# A minibinder against a Streptomyces response regulatory domain

The starting design is a helical minibinder of 64 residues, set against a response regulatory domain-containing protein from Streptomyces.

Target sequence: MATILAADDDADVRHVVAFRPAHAGHTAVEAEDGQRTWETARTRDDLALAVLDVRMPGLTGVEVRGRLRRDPATARLPVILLTAQGGEDDVEAGFGAGADDYVAKPFSPREVGSRMRAVLARTERHGV

Starting binder: MLEEYNELFDKIKGLSKEEGIKAIKKFAKENNKWDEVLVMVAILEEIYDLDDEEQEKVKKFLKQ

Modelled complex:
């Protein structure tokens, strides 16, 4: 079981992101702005993945990721950025801060679900 | 909230595709969820493995 942070101010998108892990036996926590997202991510020690909308009120998803990478407790947390169509250059600049995935909007539920499953499989493989 | 979608999933997963689609539209009407069409399509796709054409048809149906 893993806990996923789903961060987007659009409830439809946020709920798609949160729904898929819950069905697979994971837990989701939701945030609807950048400040709440960052506060949640830095105070939890059980997150396996953060799915962040780039364009949120307050801190952007890129700014939240930057903060997470600077804190050793969260520096290795996988991040998927949800980007506006045509925003690849902005995502690429943020990509230089760490290895992450991104998904362009608009996206299908299948596309987001597949990306999340792939990342979680990498983080849940047994290494013990 | 997420709990209501999990409950909806459990309620629908025992229904035929046609019955499940009608049930989720009723849920949307009763709970005023007309602006959360994408998550409802995701629920149906998970249960019935809808292809892309079916997903678009369902999306249009839910918006009626």
């Amino acid at each position: 079981m893993a806990t996923i942070l789903a961060a987007d101010d659009d409830a439809d998108v946020r709920h798609v992101v949160a729904f898929r892990p819950a069905h697979a036996g994971h837990t989701a926590v939701e945030a609807e702005d950048g400040q709440r997202t960052w506060e949640t991510a830095r105070t939890r020690d059980d997150l396996a993945l953060a799915v962040l909308d780039v364009r949120m009120p307050g801190l952007t998803g890129v700014e939240v990721r930057g903060r997470l990478r600077r804190d050793p407790a969260t520096a290795r947390l996988p991040v998927i950025l949800l980007t506006a169509q045509g925003g690849e250059d902005d995502v690429e600049a943020g990509f230089g801060a760490g290895a992450d995935d991104y998904v362009a909007k608009p996206f299908s539920p299948r596309e987001v679900g597949s990306r999340m499953r792939a990342v979680l499989a990498r983080t849940e493989r047994h290494g013990v | 909230m997420l709990e209501e979608y999990n409950e909806l999933f459990d309620k629908i997963k025992g229904l035929s595709k046609e019955e499940g689609i009608k049930a989720i539209k009723k849920f949307a009407k009763e709970n005023n969820k007309w602006d959360e069409v994408l998550v409802m399509v995701a629920i149906l796709e998970e249960i019935y493995d809808l292809d892309d054409e079916e997903q678009e048809k369902v999306k249009k149906f839910l918006k009626q």

Binder helix 3 lies along the target helix running through Asp12 to His23. Its opening backbone, at positions 37 to 39, hydrogen-bonds to target Asp12. Further along, binder Glu45 forms salt bridges with target Arg20 and Arg110, and binder Glu46 also pairs with Arg20. Binder helix 1 rests against target Ala18, Phe19 and His23, while the loop after helix 3 reaches target Arg110.

All structures and binding effects here are model predictions, not experimental findings. Each trial mutates the current lead, the best binder so far.

## The edges of the interface

Trial 1 is Leu2Phe/Asp51Phe, which is predicted to weaken association relative to the starting design. Binder Leu2 sits against target Ala18 and Phe19, whereas Asp51 only grazes target Arg110. The variant has no reliable pose, so its contacts are unknown. A ring may fit poorly at either position.

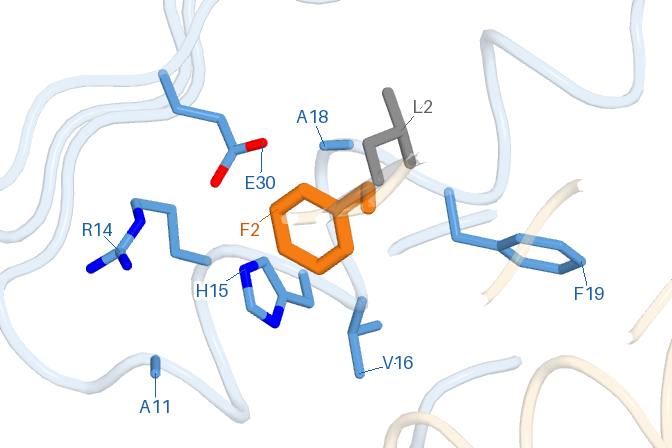
Leu2Phe overlaid on the earlier pose near target Ala18 and Phe19, with the old side chain gray, the new one orange and target residues blue. In every panel, a dashed line is a polar contact in that particular model; the text goes by what most predictions agree on, which may be fewer bonds.

Trial 2, Asp35Glu/Leu50Asn, probably gives a worse binder, according to the model. Binder Asp35 hardly reaches target Asp12, and Leu50 hydrogen-bonds to target Arg110 through its backbone. Asparagine could make that bond too, yet the variant's placement is uncertain. The nonpolar side chain may help shape this loop.

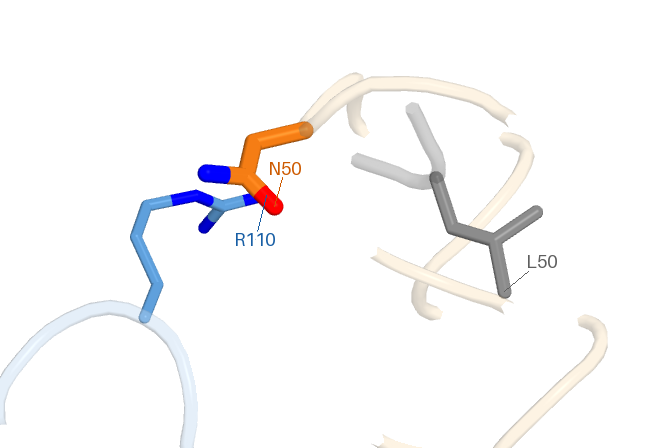
Leu50Asn overlaid on the earlier pose beside target Arg110.

After Leu50Ile/Asp51Ser in trial 3, the binder is expected to match the current lead in affinity. Ile50 keeps the backbone bond to target Arg110, and Ser51 gives up only a marginal contact. Binder Glu45 gains a hydrogen bond to the Arg110 backbone, while Glu46 loses its bond to target His23. The starting design remains the lead.

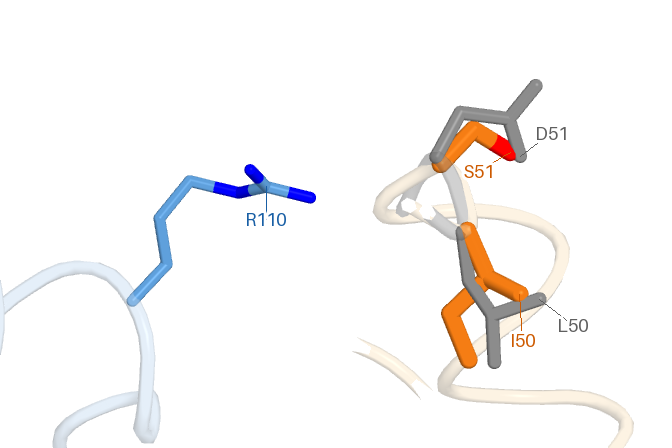
Leu50Ile/Asp51Ser beside target Arg110.

## Helix 3 and the target arginines

Relative to the current lead, Val39Leu/Glu46Met in trial 4 strengthens the predicted association. Binder Leu39 keeps valine's contacts with target Asp12, His15 and Val16 and extends to Phe19. Met46 trades glutamate's salt bridge to target Arg20 and hydrogen bond to His23 for packing against Phe19, Arg20 and His23. Covering this aromatic patch plausibly outweighs the lost polar bonds, though neither mutation is tested alone. Both carry forward.

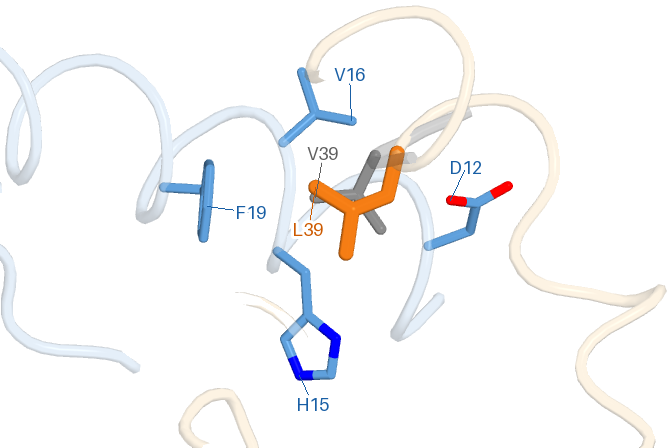
Val39Leu among target Asp12, His15, Val16 and Phe19.

Trial 5, Asn6Ile/Ala42Ile, is modelled as a probably poorer binder, with no dependable pose. Isoleucine cannot make the side-chain hydrogen bond that binder Asn6 offers target His23. Binder Ala42 nestles against target Val16 and Pro109, where a larger, branched residue may not fit. Either could explain the loss.

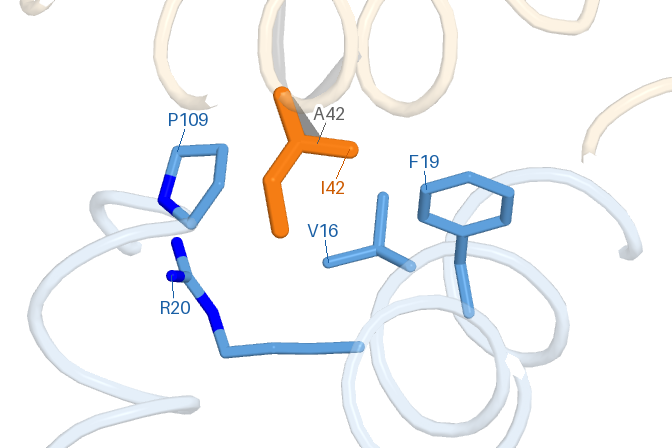
Ala42Ile near target Val16, Phe19, Arg20 and Pro109.

After Glu45Leu/Asp52Glu in trial 6, the binder is expected to lose much affinity, and the model cannot settle its position. Binder Asp52 merely brushes target Ser108, but Glu45 neutralizes target Arg20 and Arg110 and lies against the latter. Leucine offers these arginines no charge partner, making it the likelier cause.

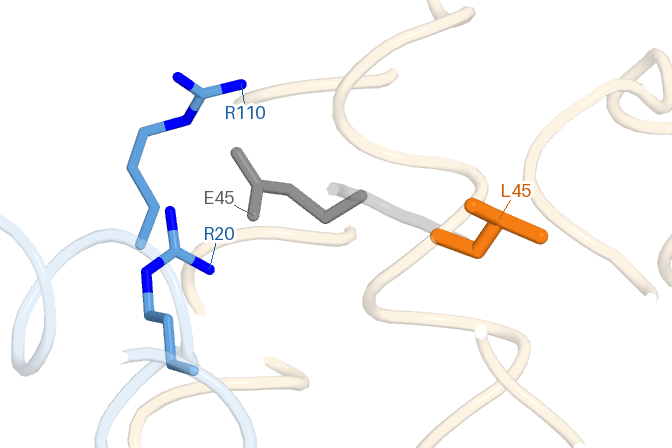
Glu45Leu overlaid on the earlier pose near target Arg20 and Arg110.

Trial 7, Phe9Tyr/Phe27Trp/Ala42Ser, strengthens the modelled association over the current lead. Binder Tyr9 meets target Phe19 and His23 as phenylalanine does, and position 27 has no lasting target contact with either ring. Ser42 keeps alanine's fit against target Val16 and Pro109 and adds a hydrogen bond to Arg20. A small polar side chain seems well suited here, although the credit cannot be separated. All three mutations are kept.

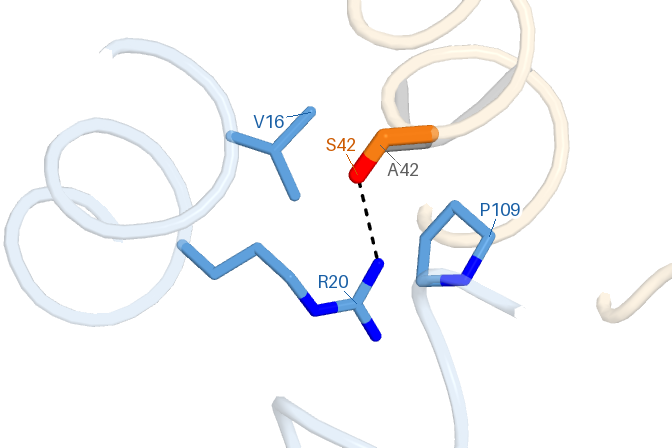
Ala42Ser with target Val16, Arg20 and Pro109.

Trial 8, Glu45Tyr/Asp49Gly/Gln55Thr, is predicted to be a far worse binder and yields no trustworthy pose. Besides removing the Glu45 salt bridges, it removes the one between binder Asp49 and target Arg110. Binder Gln55 only skims target Ser108, Pro109 and Arg110. Stripping the acidic partners from the arginines is the most plausible explanation.

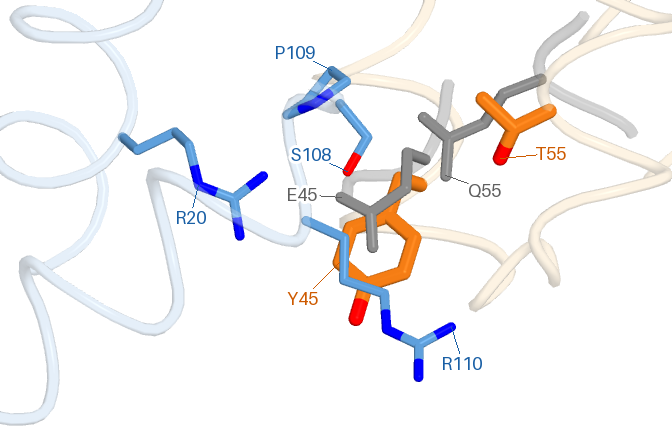
Glu45Tyr/Gln55Thr near target Arg20, Ser108, Pro109 and Arg110.

After Met46Tyr/Asp49Tyr/Leu50Tyr in trial 9, predicted affinity falls far below the current lead's, and the binding arrangement is unresolved. A rigid ring replaces the flexible methionine lying over target Phe19, Arg20 and His23. The binder loop also loses its charge pairing with target Arg110, and added bulk may disturb its backbone bonds to that residue.

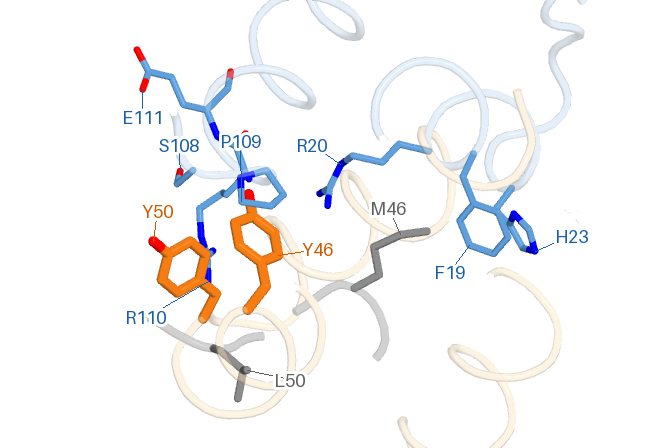
Met46Tyr/Leu50Tyr overlaid on the earlier pose near target Phe19, Arg20, His23 and Arg110.

## Helix 3 from the Asp12 end

Relative to the current lead, Val37Tyr/Leu38His/Gln55Asp in trial 10 weakens the computed association. Binder Tyr37 loses valine's backbone bond to target Asp12. His38 keeps its own and adds a hydrogen bond to Asp12, but gives up leucine's packing against target Val13, Val16, Phe107 and Pro109. Asp55 drops a faint contact, and binder Asp49 loses its backbone bond to target Arg110. The new polar bond apparently cannot make up for these losses, particularly the uncovered hydrophobic patch.

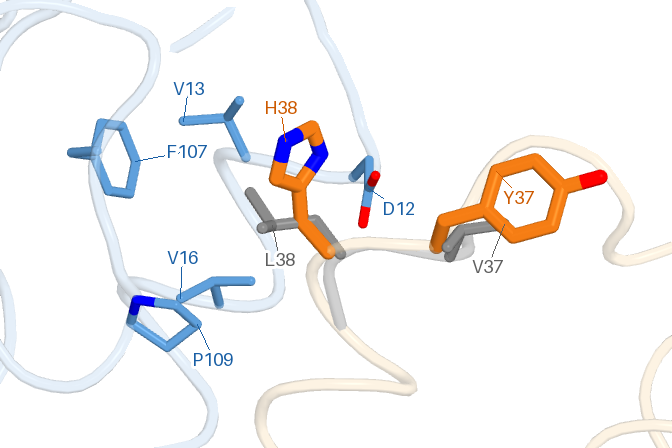
Val37Tyr/Leu38His near target Asp12, Val13, Val16, Phe107 and Pro109.

Trial 11, Glu36Ile/Glu45Tyr, is probably a much worse binder in the model, which finds no convincing pose. Isoleucine removes the like-charge pairing of binder Glu36 with target Asp12, but also its hydrogen bond to target His15. Tyr45 again leaves the arginines without the glutamate. Every replacement of Glu45 accompanies a large predicted loss, though always alongside other mutations.

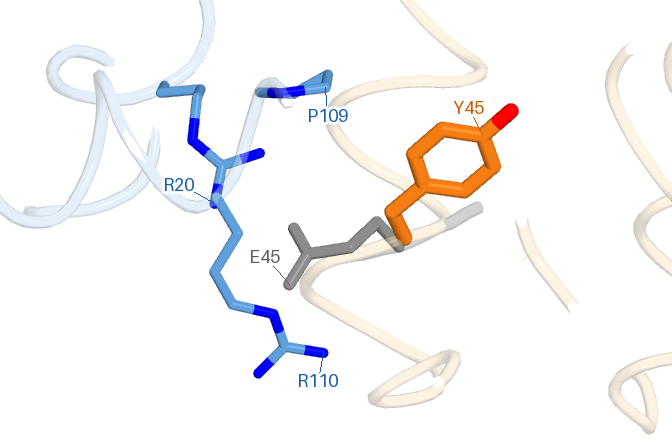
Glu45Tyr overlaid on the earlier pose near target Arg20, Pro109 and Arg110.

After Leu39Tyr/Met46Tyr in trial 12, a large loss in affinity is expected, and the binder cannot be placed with confidence. Binder Leu39 covers target His15, Val16 and Phe19, and Met46 meets Phe19 too. Tyrosines may be too bulky to let helix 3 lie close. Trial 9 shares Tyr46, which makes it suspect without clearing Tyr39.

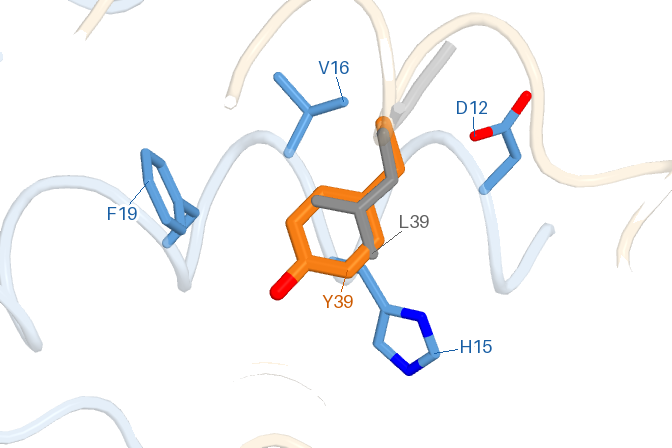
Leu39Tyr among target Asp12, His15, Val16 and Phe19.

## Helix 1 and the flanking loops

Trial 13, Met1Ser/Leu50Ile, strengthens the predicted association relative to the current lead. Binder Ser1 abandons methionine's contact with target His15, and binder Tyr5 now lies against that histidine and hydrogen-bonds to it. Binder Asn6 gains contact with target Phe19 as Tyr9 loses it. Ile50 retains the backbone bond to target Arg110, while Asp49 loses its own. Since Ile50 also appears in the neutral trial 3, a resettling of helix 1 is a reasonable guess at the cause. Both mutations carry forward.

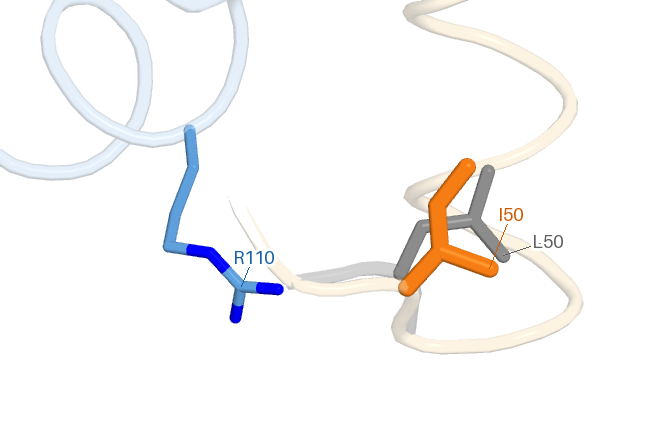
Leu50Ile beside target Arg110.

Trial 14, Asn6Gln/Lys22Glu/Asp35His, is computed to be a probably better binder. Binder Gln6 keeps the hydrogen bond to target His23, but both it and Leu39 lose contact with Phe19. Position 22 stays off the interface, His35 remains at the fringe of target Asp12, and binder Glu36 now rests against Asp12. These contacts do not clearly explain the gain, though removing a negative charge near Asp12 may help. This variant becomes the current lead.

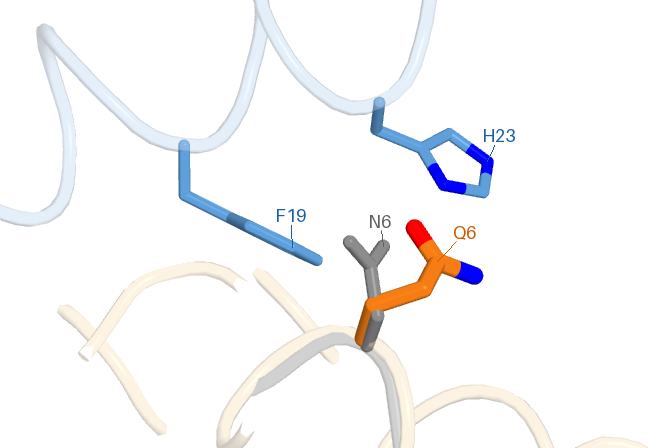
Asn6Gln near target Phe19 and His23.

After Gln6Asn/Ile50Ser/Asp52Glu in trial 15, the binder is predicted to lose much affinity and has no reliable pose. Asn6 bonds to target His23 in earlier leads, so its return is an unlikely sole cause. Ser50, like Asn50, may support the loop at target Arg110 poorly. Glu52 also appears in trial 6 and cannot be excluded.

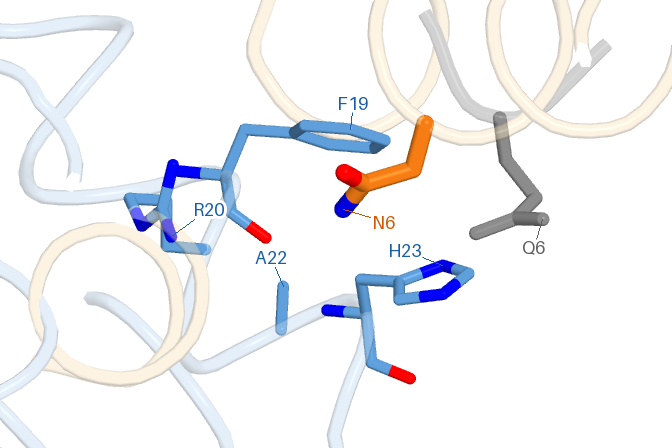
Gln6Asn overlaid on the earlier pose near target Phe19 and His23.

Relative to the current lead, Val37Ser/Met40Leu in trial 16 weakens the modelled association. Binder Ser37 preserves the backbone bond to target Asp12, and position 40 has no steady target contact before or after. Binder Tyr5 loses its hydrogen bond and packing with target His15, while Leu2 gains contact with His15, and Tyr9 and Leu39 with Phe19. The effect seems indirect, perhaps a shift in how the helices sit.

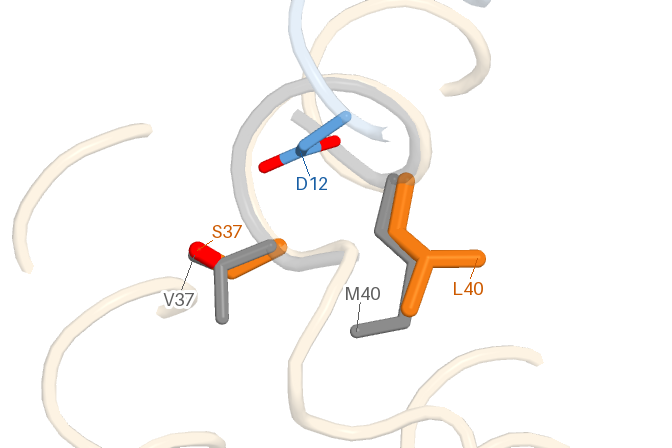
Val37Ser/Met40Leu with target Asp12.

Trial 17, Asp10Asn/Asp51Ser, is probably a neutral change in the model, and the current lead stays. Binder position 10 remains clear of the target, and Ser51 grazes target Arg110 just as aspartate does. As in trial 3, the charge at position 51 appears dispensable.

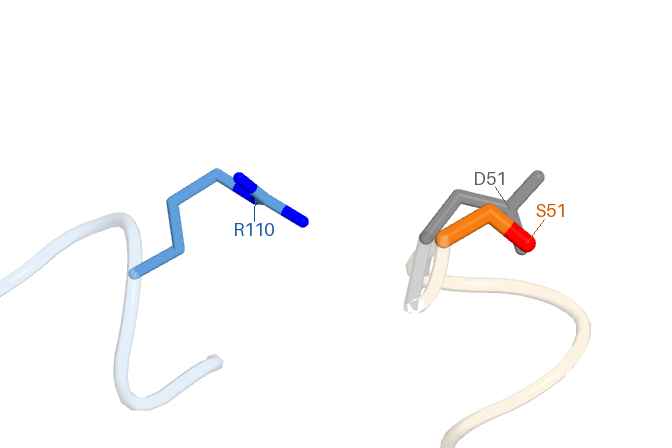
Asp51Ser beside target Arg110.

## The whole interface

The best design overall comes from trial 14 and includes the mutations of trials 4, 7 and 13. It is predicted to bind far better than the starting design, with a confidently modelled interface.

Final binder: SLEEYQELYDKIKGLSKEEGIEAIKKWAKENNKWHEVLLMVSILEMIYDIDDEEQEKVKKFLKQ

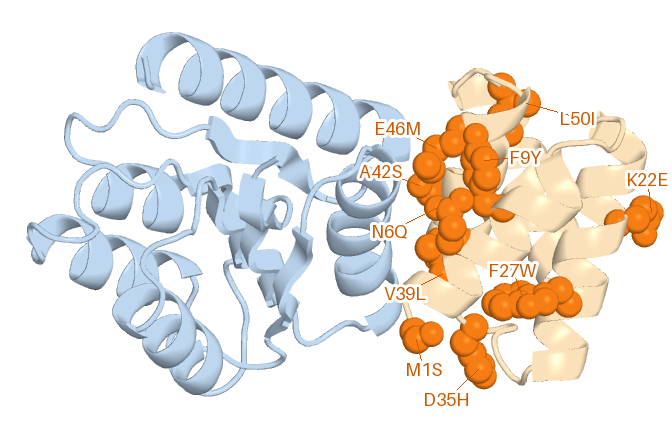
The final complex, with the target pale blue, the binder pale orange and side chains that differ from the start shown as orange spheres.

The predictions favor a binder whose helix 3 caps target Asp12 with the backbone of positions 37 to 39, keeping valine at 37. Aliphatic side chains suit the target's nonpolar surface: binder Leu38 against Val13, Val16, Phe107 and Pro109, Leu39 against His15 and Val16, and Ile43 and Met46 against Phe19. Binder position 42 appears to need a small residue, with serine able to bond to target Arg20.

The target's arginines favor acidic partners, especially binder Glu45, supported by Asp49. Leucine or isoleucine suits binder position 50, whose backbone holds target Arg110. On helix 1, the favored design has Tyr5 bonding to target His15 and an amide at position 6 bonding to target His23.

The predictions argue against removing Glu45, putting tyrosine at binder positions 39 or 46, adding bulk at 42, or making 38 or 50 polar. Because these mutations all come in combinations, each preference remains an inference.